# Editing a nanobody against putidaredoxin

The target is putidaredoxin, a small bacterial electron carrier, and the binder is a 121-residue nanobody. Every structure and outcome here comes from computation, not experiment.

Target: MPSAVFELPDGAELVLDVPDDWSLMEAARRDGLEGIVAECGGGAICGTCHVQVDAAWFGRLDPPGMAEQALLEVVPERCPTSRLSCQVIMTPELDGIRLRVPSAQLEM

Starting nanobody: QVQLVETGGGSVQAGDSLTLSCAASERIDDFTVLGWYRQVPGKEREPVAALVTFLGKPNYADSVEGRFTISRDNAKNTMYLRMSSLKPEDTAVYYCAATRFDRRGRFVDYWGQGTQVTVSS

Co-folded model of the target and the binder:
């Protein structure tokens, strides 16, 4: 089972099992991970799954498309390795991917 | 079932302005990001402008920043691209796009069929 390492704002690390073809957000929601909040609920608004990917891993991801880039411009604590965890899909090549959960997410 | 229909394309001269419209079959407030792309034959479709709907915050490609403006009219379910100071390099087929999330949080993109813009010297 592939896994991902989430560093929380307080410095704690959580290792979550992330099945292939799941997003990192889906696994975080399954396990009730603090700081990755709710999806849009079928609405037009989502930006509550922001994560900062570790630099060693960021280059292995497909680049974000224009819609993701536009949303990332408005998230709190944006950094050069920012991604929306709902768009990061687990594969065996990403087993062990590391990321940080920001202390705040976009509020709607 | 979402339909996006572009209008307003045409032939103009360098320095002219042109406004493209994109009418949506659903409320445009129901999409997270509205956008415009363009494609020159033989090249990949490239982003031009995007609008995050709930904040009204636009983003632009470097090549068009300061010249193009994305906007919307929610009452008409229509988004726009106002293009000023047009250059021959802006000649392309322009596509509108709208993005929302599905139940798993994945992007779902909807595209118009495109409208030609031709800018002559």
């Amino acid at each position: 089972m592939p896994s991902a390492v989430f560093e929380l704002p307080d410095g704690a690390e959580l290792v979550l099992d992330v099945p292939d073809d799941w997003s990192l957000m889906e696994a975080a929601r399954r396990d009730g991970l603090e700081g990755i909040v709710a999806e849009c609920g079928g609405g037009a608004i989502c930006g509550t799954c922001h994560v900062q990917v570790d630099a060693a891993w960021f280059g292995r991801l497909d680049p974000p498309g224009m819609a993701e880039q536009a949303l990332l411009e408005v998230v709190p604590e944006r950094c050069p390795t920012s991604r929306l965890s709902c768009q990061v899909i687990m594969t065996p090549e990403l087993d062990g991917i590391r990321l940080r959960v920001p202390s705040a997410q976009l509020e709607m | 079932q979402v339909q996006l229909v572009e209008t307003g394309g045409g032939s103009v001269q360098a320095g002219d302005s042109l406004t493209l419209s994109c009418a949506a079959s659903e409320r445009i407030d129901d999409f997270t990001v509205l956008g415009w792309y363009r494609q020159v034959p033989g090249k990949e479709r490239e982003p031009v402008a995007a609008l995050v709907t709930f904040l009204g915050k636009p983003n632009y490609a470097d090549s068009v920043e300061g010249r193009f403006t994305i906007s919307r009219d929610n009452a008409k379910n229509t988004m726009y691209l106002r293009m000023s100071s047009l250059k021959p390099e802006d000649t392309a087929v322009y596509y509108c796009a709208a993005t929302r999330f599905d139940r798993r949080g994945r992007f779902v993109d909807y595209w118009g069929q495109g409208t030609q813009v031709t800018v002559s010297s």

Residues are numbered sequentially along each chain, without an antibody scheme. At the start, the nanobody's CDR3 loop places R104 and R106 against the target's D21 and E26, while F101 rests on C40 and C46. Its V33, V52, F54 and F107 surround the target's L71, and framework residue Y37 meets M66. Each round edits the best design so far, called the template.

## Round 1: T53→W

This CDR2 edit gives a poorer predicted binder. Neither threonine nor tryptophan makes steady contact with the target. Nearby, the binder's K57 leaves the target's V74 and N59 meets E73, suggesting that the bulky ring shifts the loop.

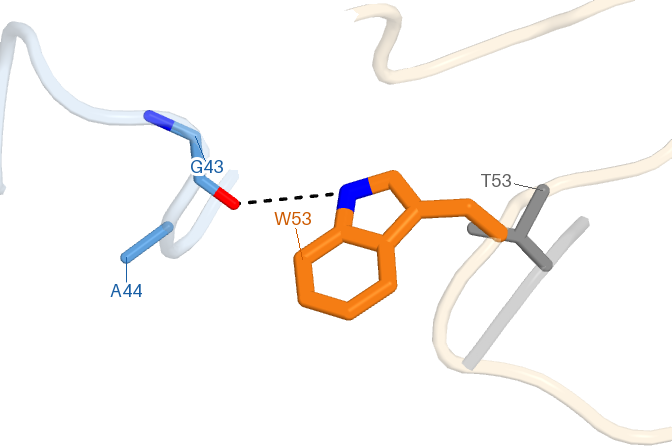
T53→W near the target's G43 and A44, with the old side chain gray, the new one orange and target residues blue. Here and below, any dashes link polar atoms that lie close in one sampled model; the text follows the consensus of the predictions, so the two can differ.

## Round 2: G105→F

Phenylalanine at this CDR3 position is predicted to be tolerated. The backbone hydrogen bond to the target's Q87 survives, and the ring reaches M25 and R29. Extra contact brings no clear gain, so the template keeps glycine.

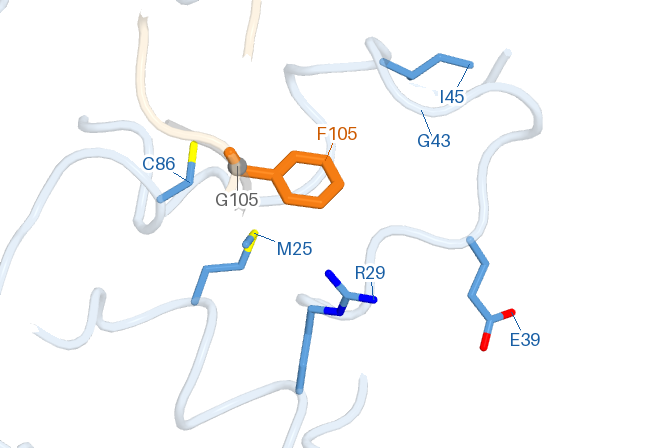
G105→F with the target's M25, R29 and C86.

## Round 3: F101→W

Predicted binding hardly changes with this CDR3 edit. The larger ring keeps the target's C46 and trades C40 for G47, L71 and C86. There seems to be room for it but no reward, and it is set aside.

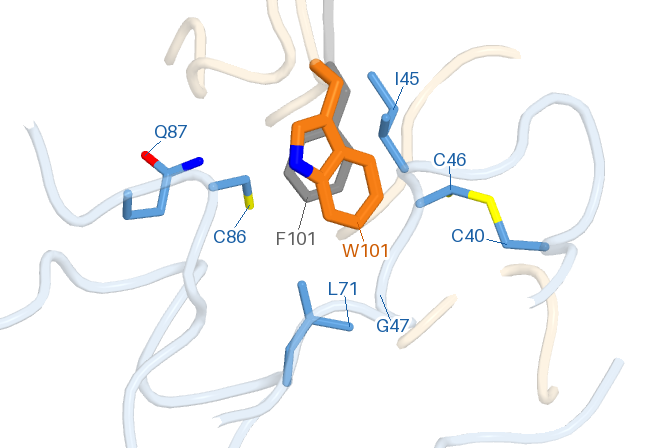
F101→W among the target's C40, C46, G47, L71 and C86.

## Round 4: R103→H

The edit is predicted to be neutral. This CDR3 arginine has no steady partner on the target, and histidine only grazes G41, so little is at stake. The template stands.

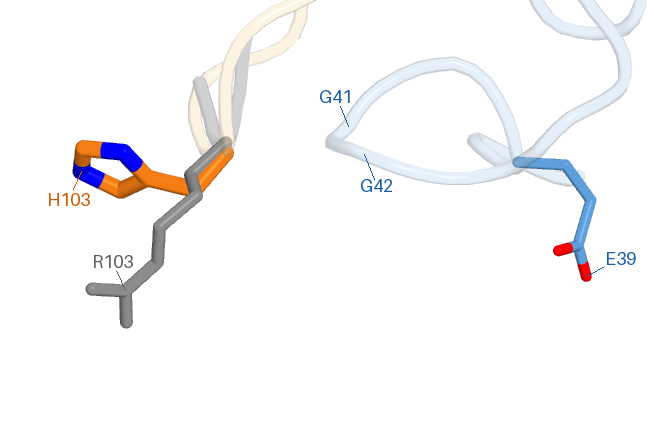
R103→H near the target's E39, G41 and G42.

## Round 5: R103→Y

Tyrosine is also predicted to be tolerated, and is not adopted. Like arginine, it finds no lasting target contact, which suggests that charge here matters little.

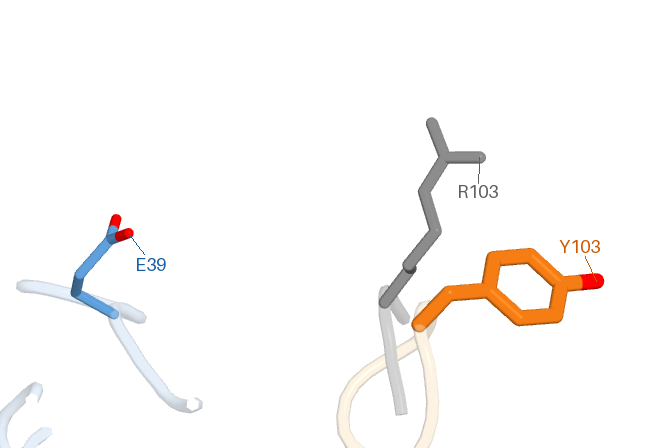
R103→Y near the target's E39.

## Round 6: T99→S

This CDR3 edit is predicted to be advantageous and enters the template. Serine, a methyl group smaller, only brushes the target's A67, where threonine sat snugly. The binder's V33 moves from L71 to A70, and R106 gains a salt bridge to D21, though A50 and K57 lose contacts. The smaller side chain may let the loops settle differently.

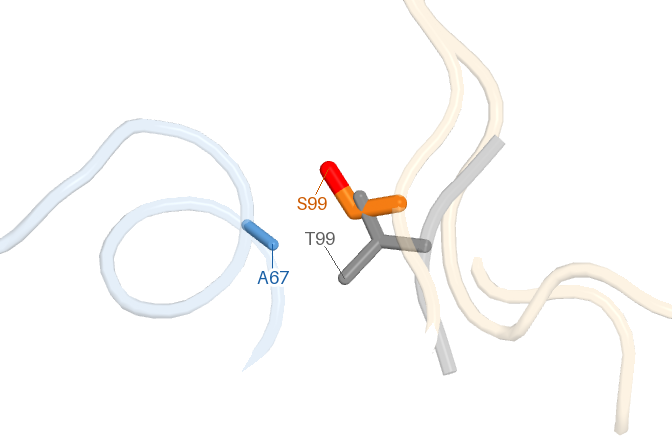
T99→S beside the target's A67.

## Round 7: N59→G + D102→E + D109→M

The combination is predicted to be severely damaging. N59 in CDR2 only skims the target's A70 and E73, while in CDR3, D102 skims G42 and D109 skims M66 and A67. The edited binder has no reliable modelled placement. Such light contacts don't explain that, and no single edit can be blamed.

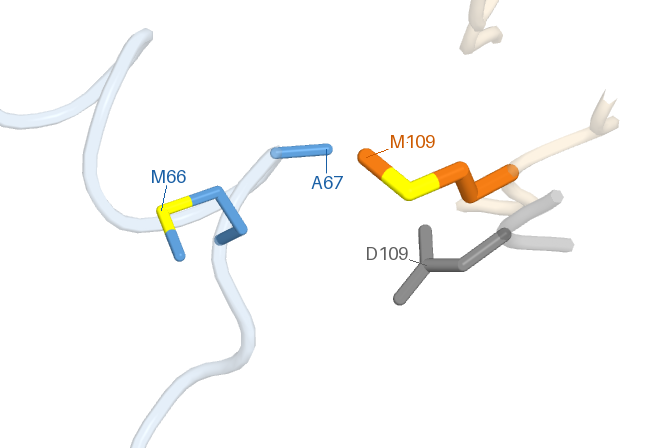
D109→M with the target's M66 and A67.

## Round 8: F101→W + R103→F + R106→K

These CDR3 edits make a poorer predicted binder. W101 adds contact with the target's A44 and L71, and F103 finds no partner. K106 keeps I89 but loses arginine's bonds to D21 and E26. Lysine is positive too, but lacks arginine's broad hydrogen-bonding head. That is a plausible cause, though this round doesn't isolate it.

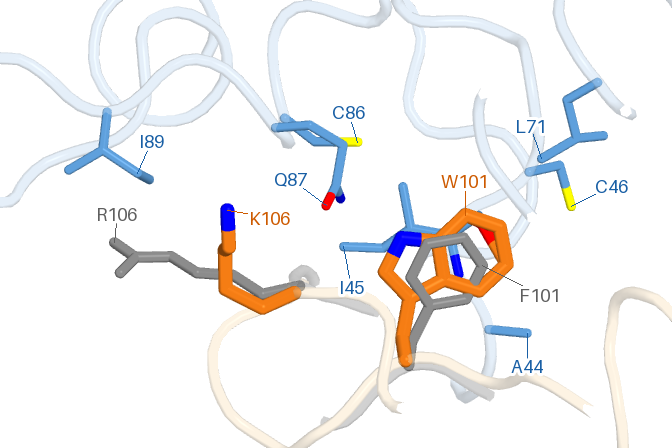
F101→W and R106→K with the target's C46, L71, Q87 and I89.

## Round 9: P58→A + R103→Y + F107→L

Together these are predicted to be tolerated, leaving the template unchanged. A58 in CDR2 and Y103 in CDR3 make no steady target contact. L107, also in CDR3, keeps phenylalanine's contacts with the target's A67, E68, L71 and Q87, including the backbone hydrogen bond. An aromatic ring appears optional there.

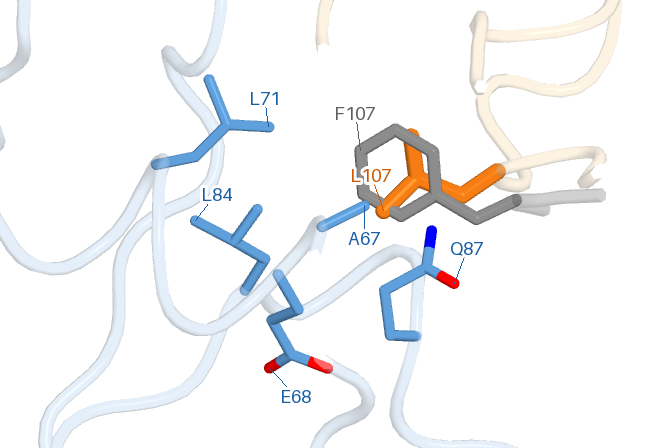
F107→L among the target's A67, E68, L71 and Q87.

## Round 10: V52→G

A far poorer predicted binder results. This CDR2 valine lies against the target's A70 and L71, and with glycine the complex cannot be modelled with confidence. Removing the side chain probably leaves a hydrophobic gap and loosens the loop.

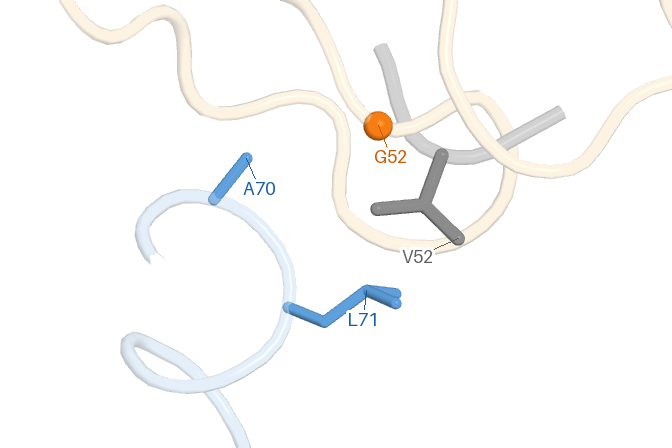
V52→G opposite the target's A70 and L71.

## Round 11: D102→Y

This CDR3 edit is predicted to be highly damaging. Aspartate only grazes the target's G42, and tyrosine makes no steady contact. Yet the binder's R106 loses its salt bridge to E26, and F107 loses E68 and its hydrogen bond to Q87. The aspartate may help shape the loop.

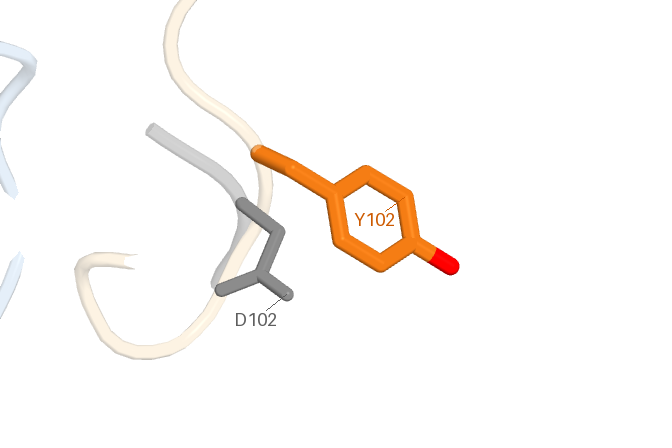
D102→Y, with no target residue close enough to draw.

## Round 12: F101→L

Leucine in CDR3 gives a better predicted binder and is carried forward. It keeps the target's C46 and gives up I45. Since tryptophan brought no gain, a compact hydrophobic side chain may fit best by the cysteines, though the contacts alone don't explain the improvement.

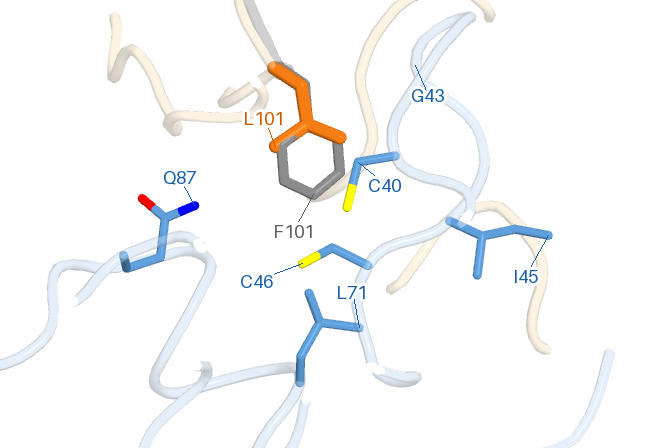
F101→L near the target's C40, I45 and C46.

## Round 13: R106→W

The predicted damage from this CDR3 edit is large. Tryptophan still meets the target's I89 but loses the salt bridges to D21 and E26 and the hydrogen bond to D21's backbone. The binder's F107 also loses its bond to Q87. As with lysine, contact with I89 alone seems insufficient.

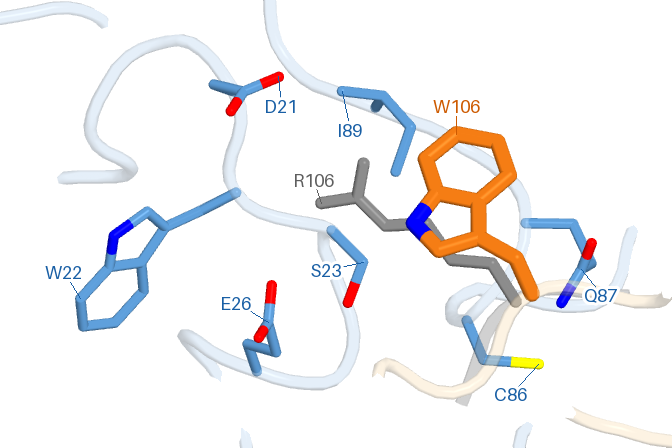
R106→W with the target's D21, E26, Q87 and I89.

## Round 14: F31→N

This CDR1 edit is predicted to be damaging. Phenylalanine has no steady target contact, and asparagine merely brushes the target's G43, A44 and I45. The contacts offer no clear explanation.

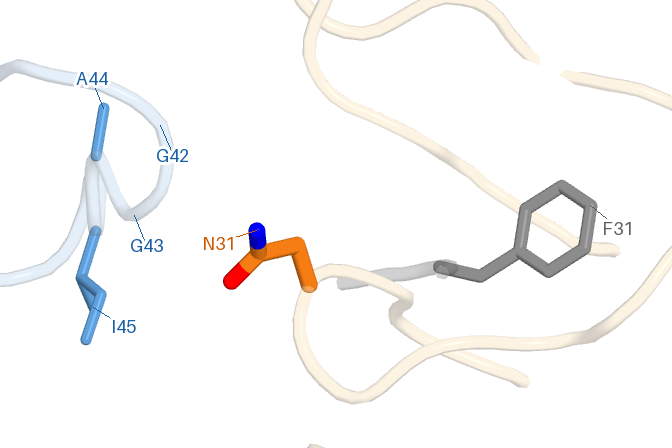
F31→N near the target's G43, A44 and I45, with the old binder laid onto the new pose.

## Round 15: R104→P

Proline in CDR3 makes a much poorer predicted binder. It touches the target's G41, but arginine's bonds to D21 and E26 vanish, and so do those of the binder's R106. Proline likely bends the loop as well as removing a charge.

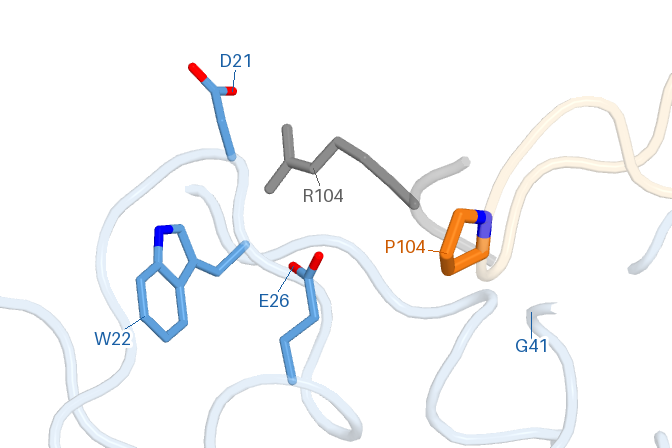
R104→P with the target's D21, E26 and G41.

## Round 16: G35→Y + V52→I + G56→N

This set is predicted to be advantageous and becomes the template. Y35 in CDR1 lies against the target's M66 and hydrogen-bonds to A67's backbone, where glycine offered nothing. In CDR2, I52 keeps L71 and swaps A70 for V74, K57 regains V74, and N56 makes no steady contact. Fuller coverage of this largely hydrophobic surface may help, but the credit can't be divided.

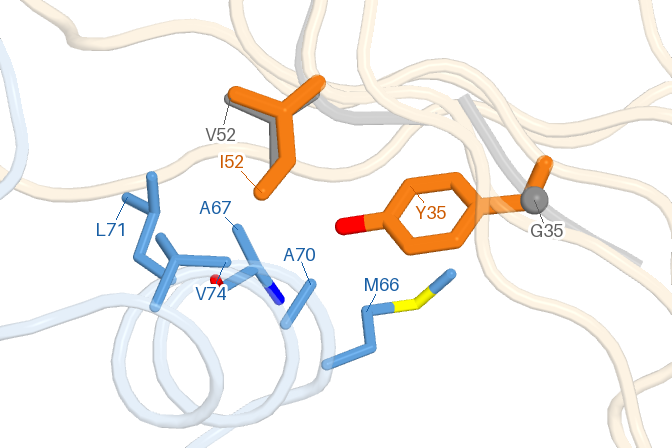
V52→I and G35→Y against the target's M66, A67, A70, L71 and V74.

## Round 17: R104→M

Methionine at this CDR3 position is predicted to be damaging. Long but uncharged, it only grazes the target's E26 and loses the bonds to D21 and E26. The binder's L101 also slips off C40. R106 keeps its bonds this time, which may be why the loss is milder than with proline.

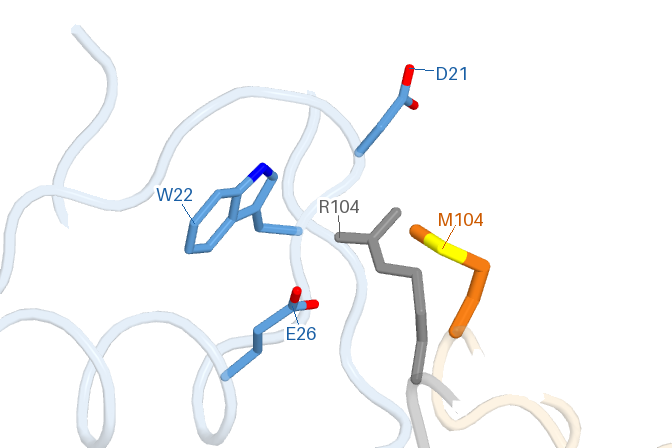
R104→M near the target's D21, W22 and E26.

## Round 18: F107→I

This CDR3 variant is a far poorer predicted binder. Isoleucine keeps the target's A67 and Q87 and gains E68, but loses C46, L71 and the backbone hydrogen bond to Q87. Leucine kept L71 and that bond in an earlier template, so isoleucine's branch close to the backbone may be the trouble.

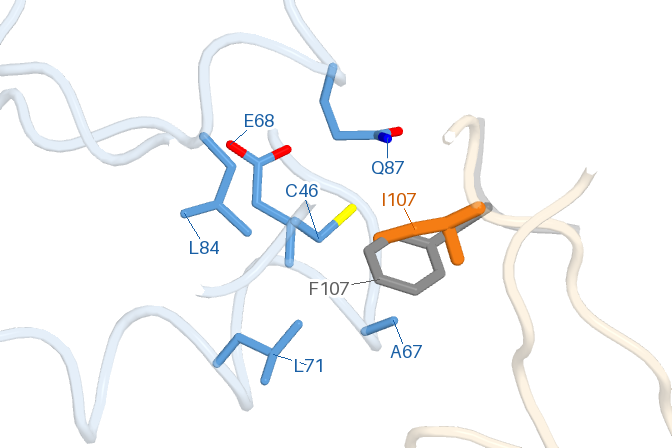
F107→I among the target's C46, A67, E68, L71 and Q87.

## Round 19: A97→M

This edit at the base of CDR3 is predicted to be damaging. Methionine presses against the target's M66, which alanine only brushed. The binder's Y35 gains a hydrogen bond to M66's backbone, but D109 loses contact with that residue. The site may already be full.

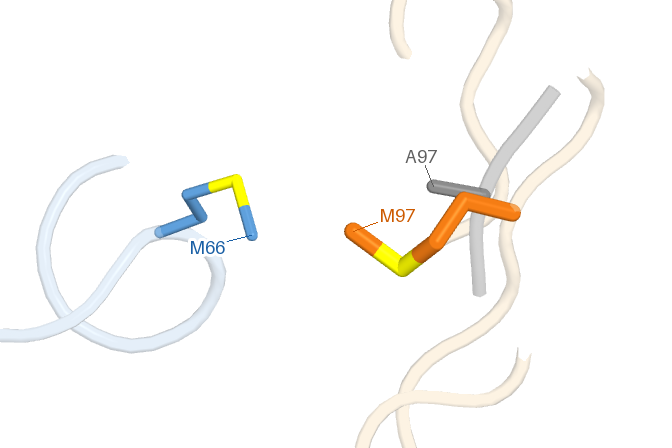
A97→M beside the target's M66.

## The final design

The best design is the template from round 16, carrying G35→Y + V52→I + G56→N + T99→S + F101→L. It is a far better predicted binder than the start, and its interface is modelled with confidence.

Final nanobody: QVQLVETGGGSVQAGDSLTLSCAASERIDDFTVLYWYRQVPGKEREPVAALITFLNKPNYADSVEGRFTISRDNAKNTMYLRMSSLKPEDTAVYYCAASRLDRRGRFVDYWGQGTQVTVSS

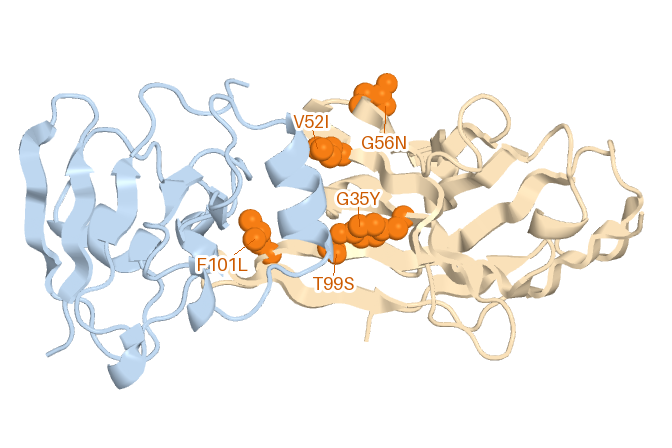
The final complex, with the target pale blue, the binder pale orange and side chains that differ from the start as orange spheres.

## What putidaredoxin wants from a binder

The predictions favor arginines at binder positions 104 and 106, facing the target's acidic D21 and E26. Beside them, the backbones of 105 and 107 bond to Q87. Position 107 suits phenylalanine, or perhaps leucine, reaching L71.

The target's stretch from M66 to V74 favors hydrophobic cover. In the final model, valine at 33, isoleucine at 52 and phenylalanine at 54 supply it, with Y35, Y37 and W111 around M66. Modest size is favored in CDR3, with serine at 99, leucine at 101 and alanine at 97. Position 103 accepts varied side chains.

The predictions argue against replacing the arginines at 104 or 106, emptying position 52, or putting isoleucine at 107. They also caution against treating binder residues with little target contact as free to change, since single edits at F31, T53 and D102 all lower predicted binding.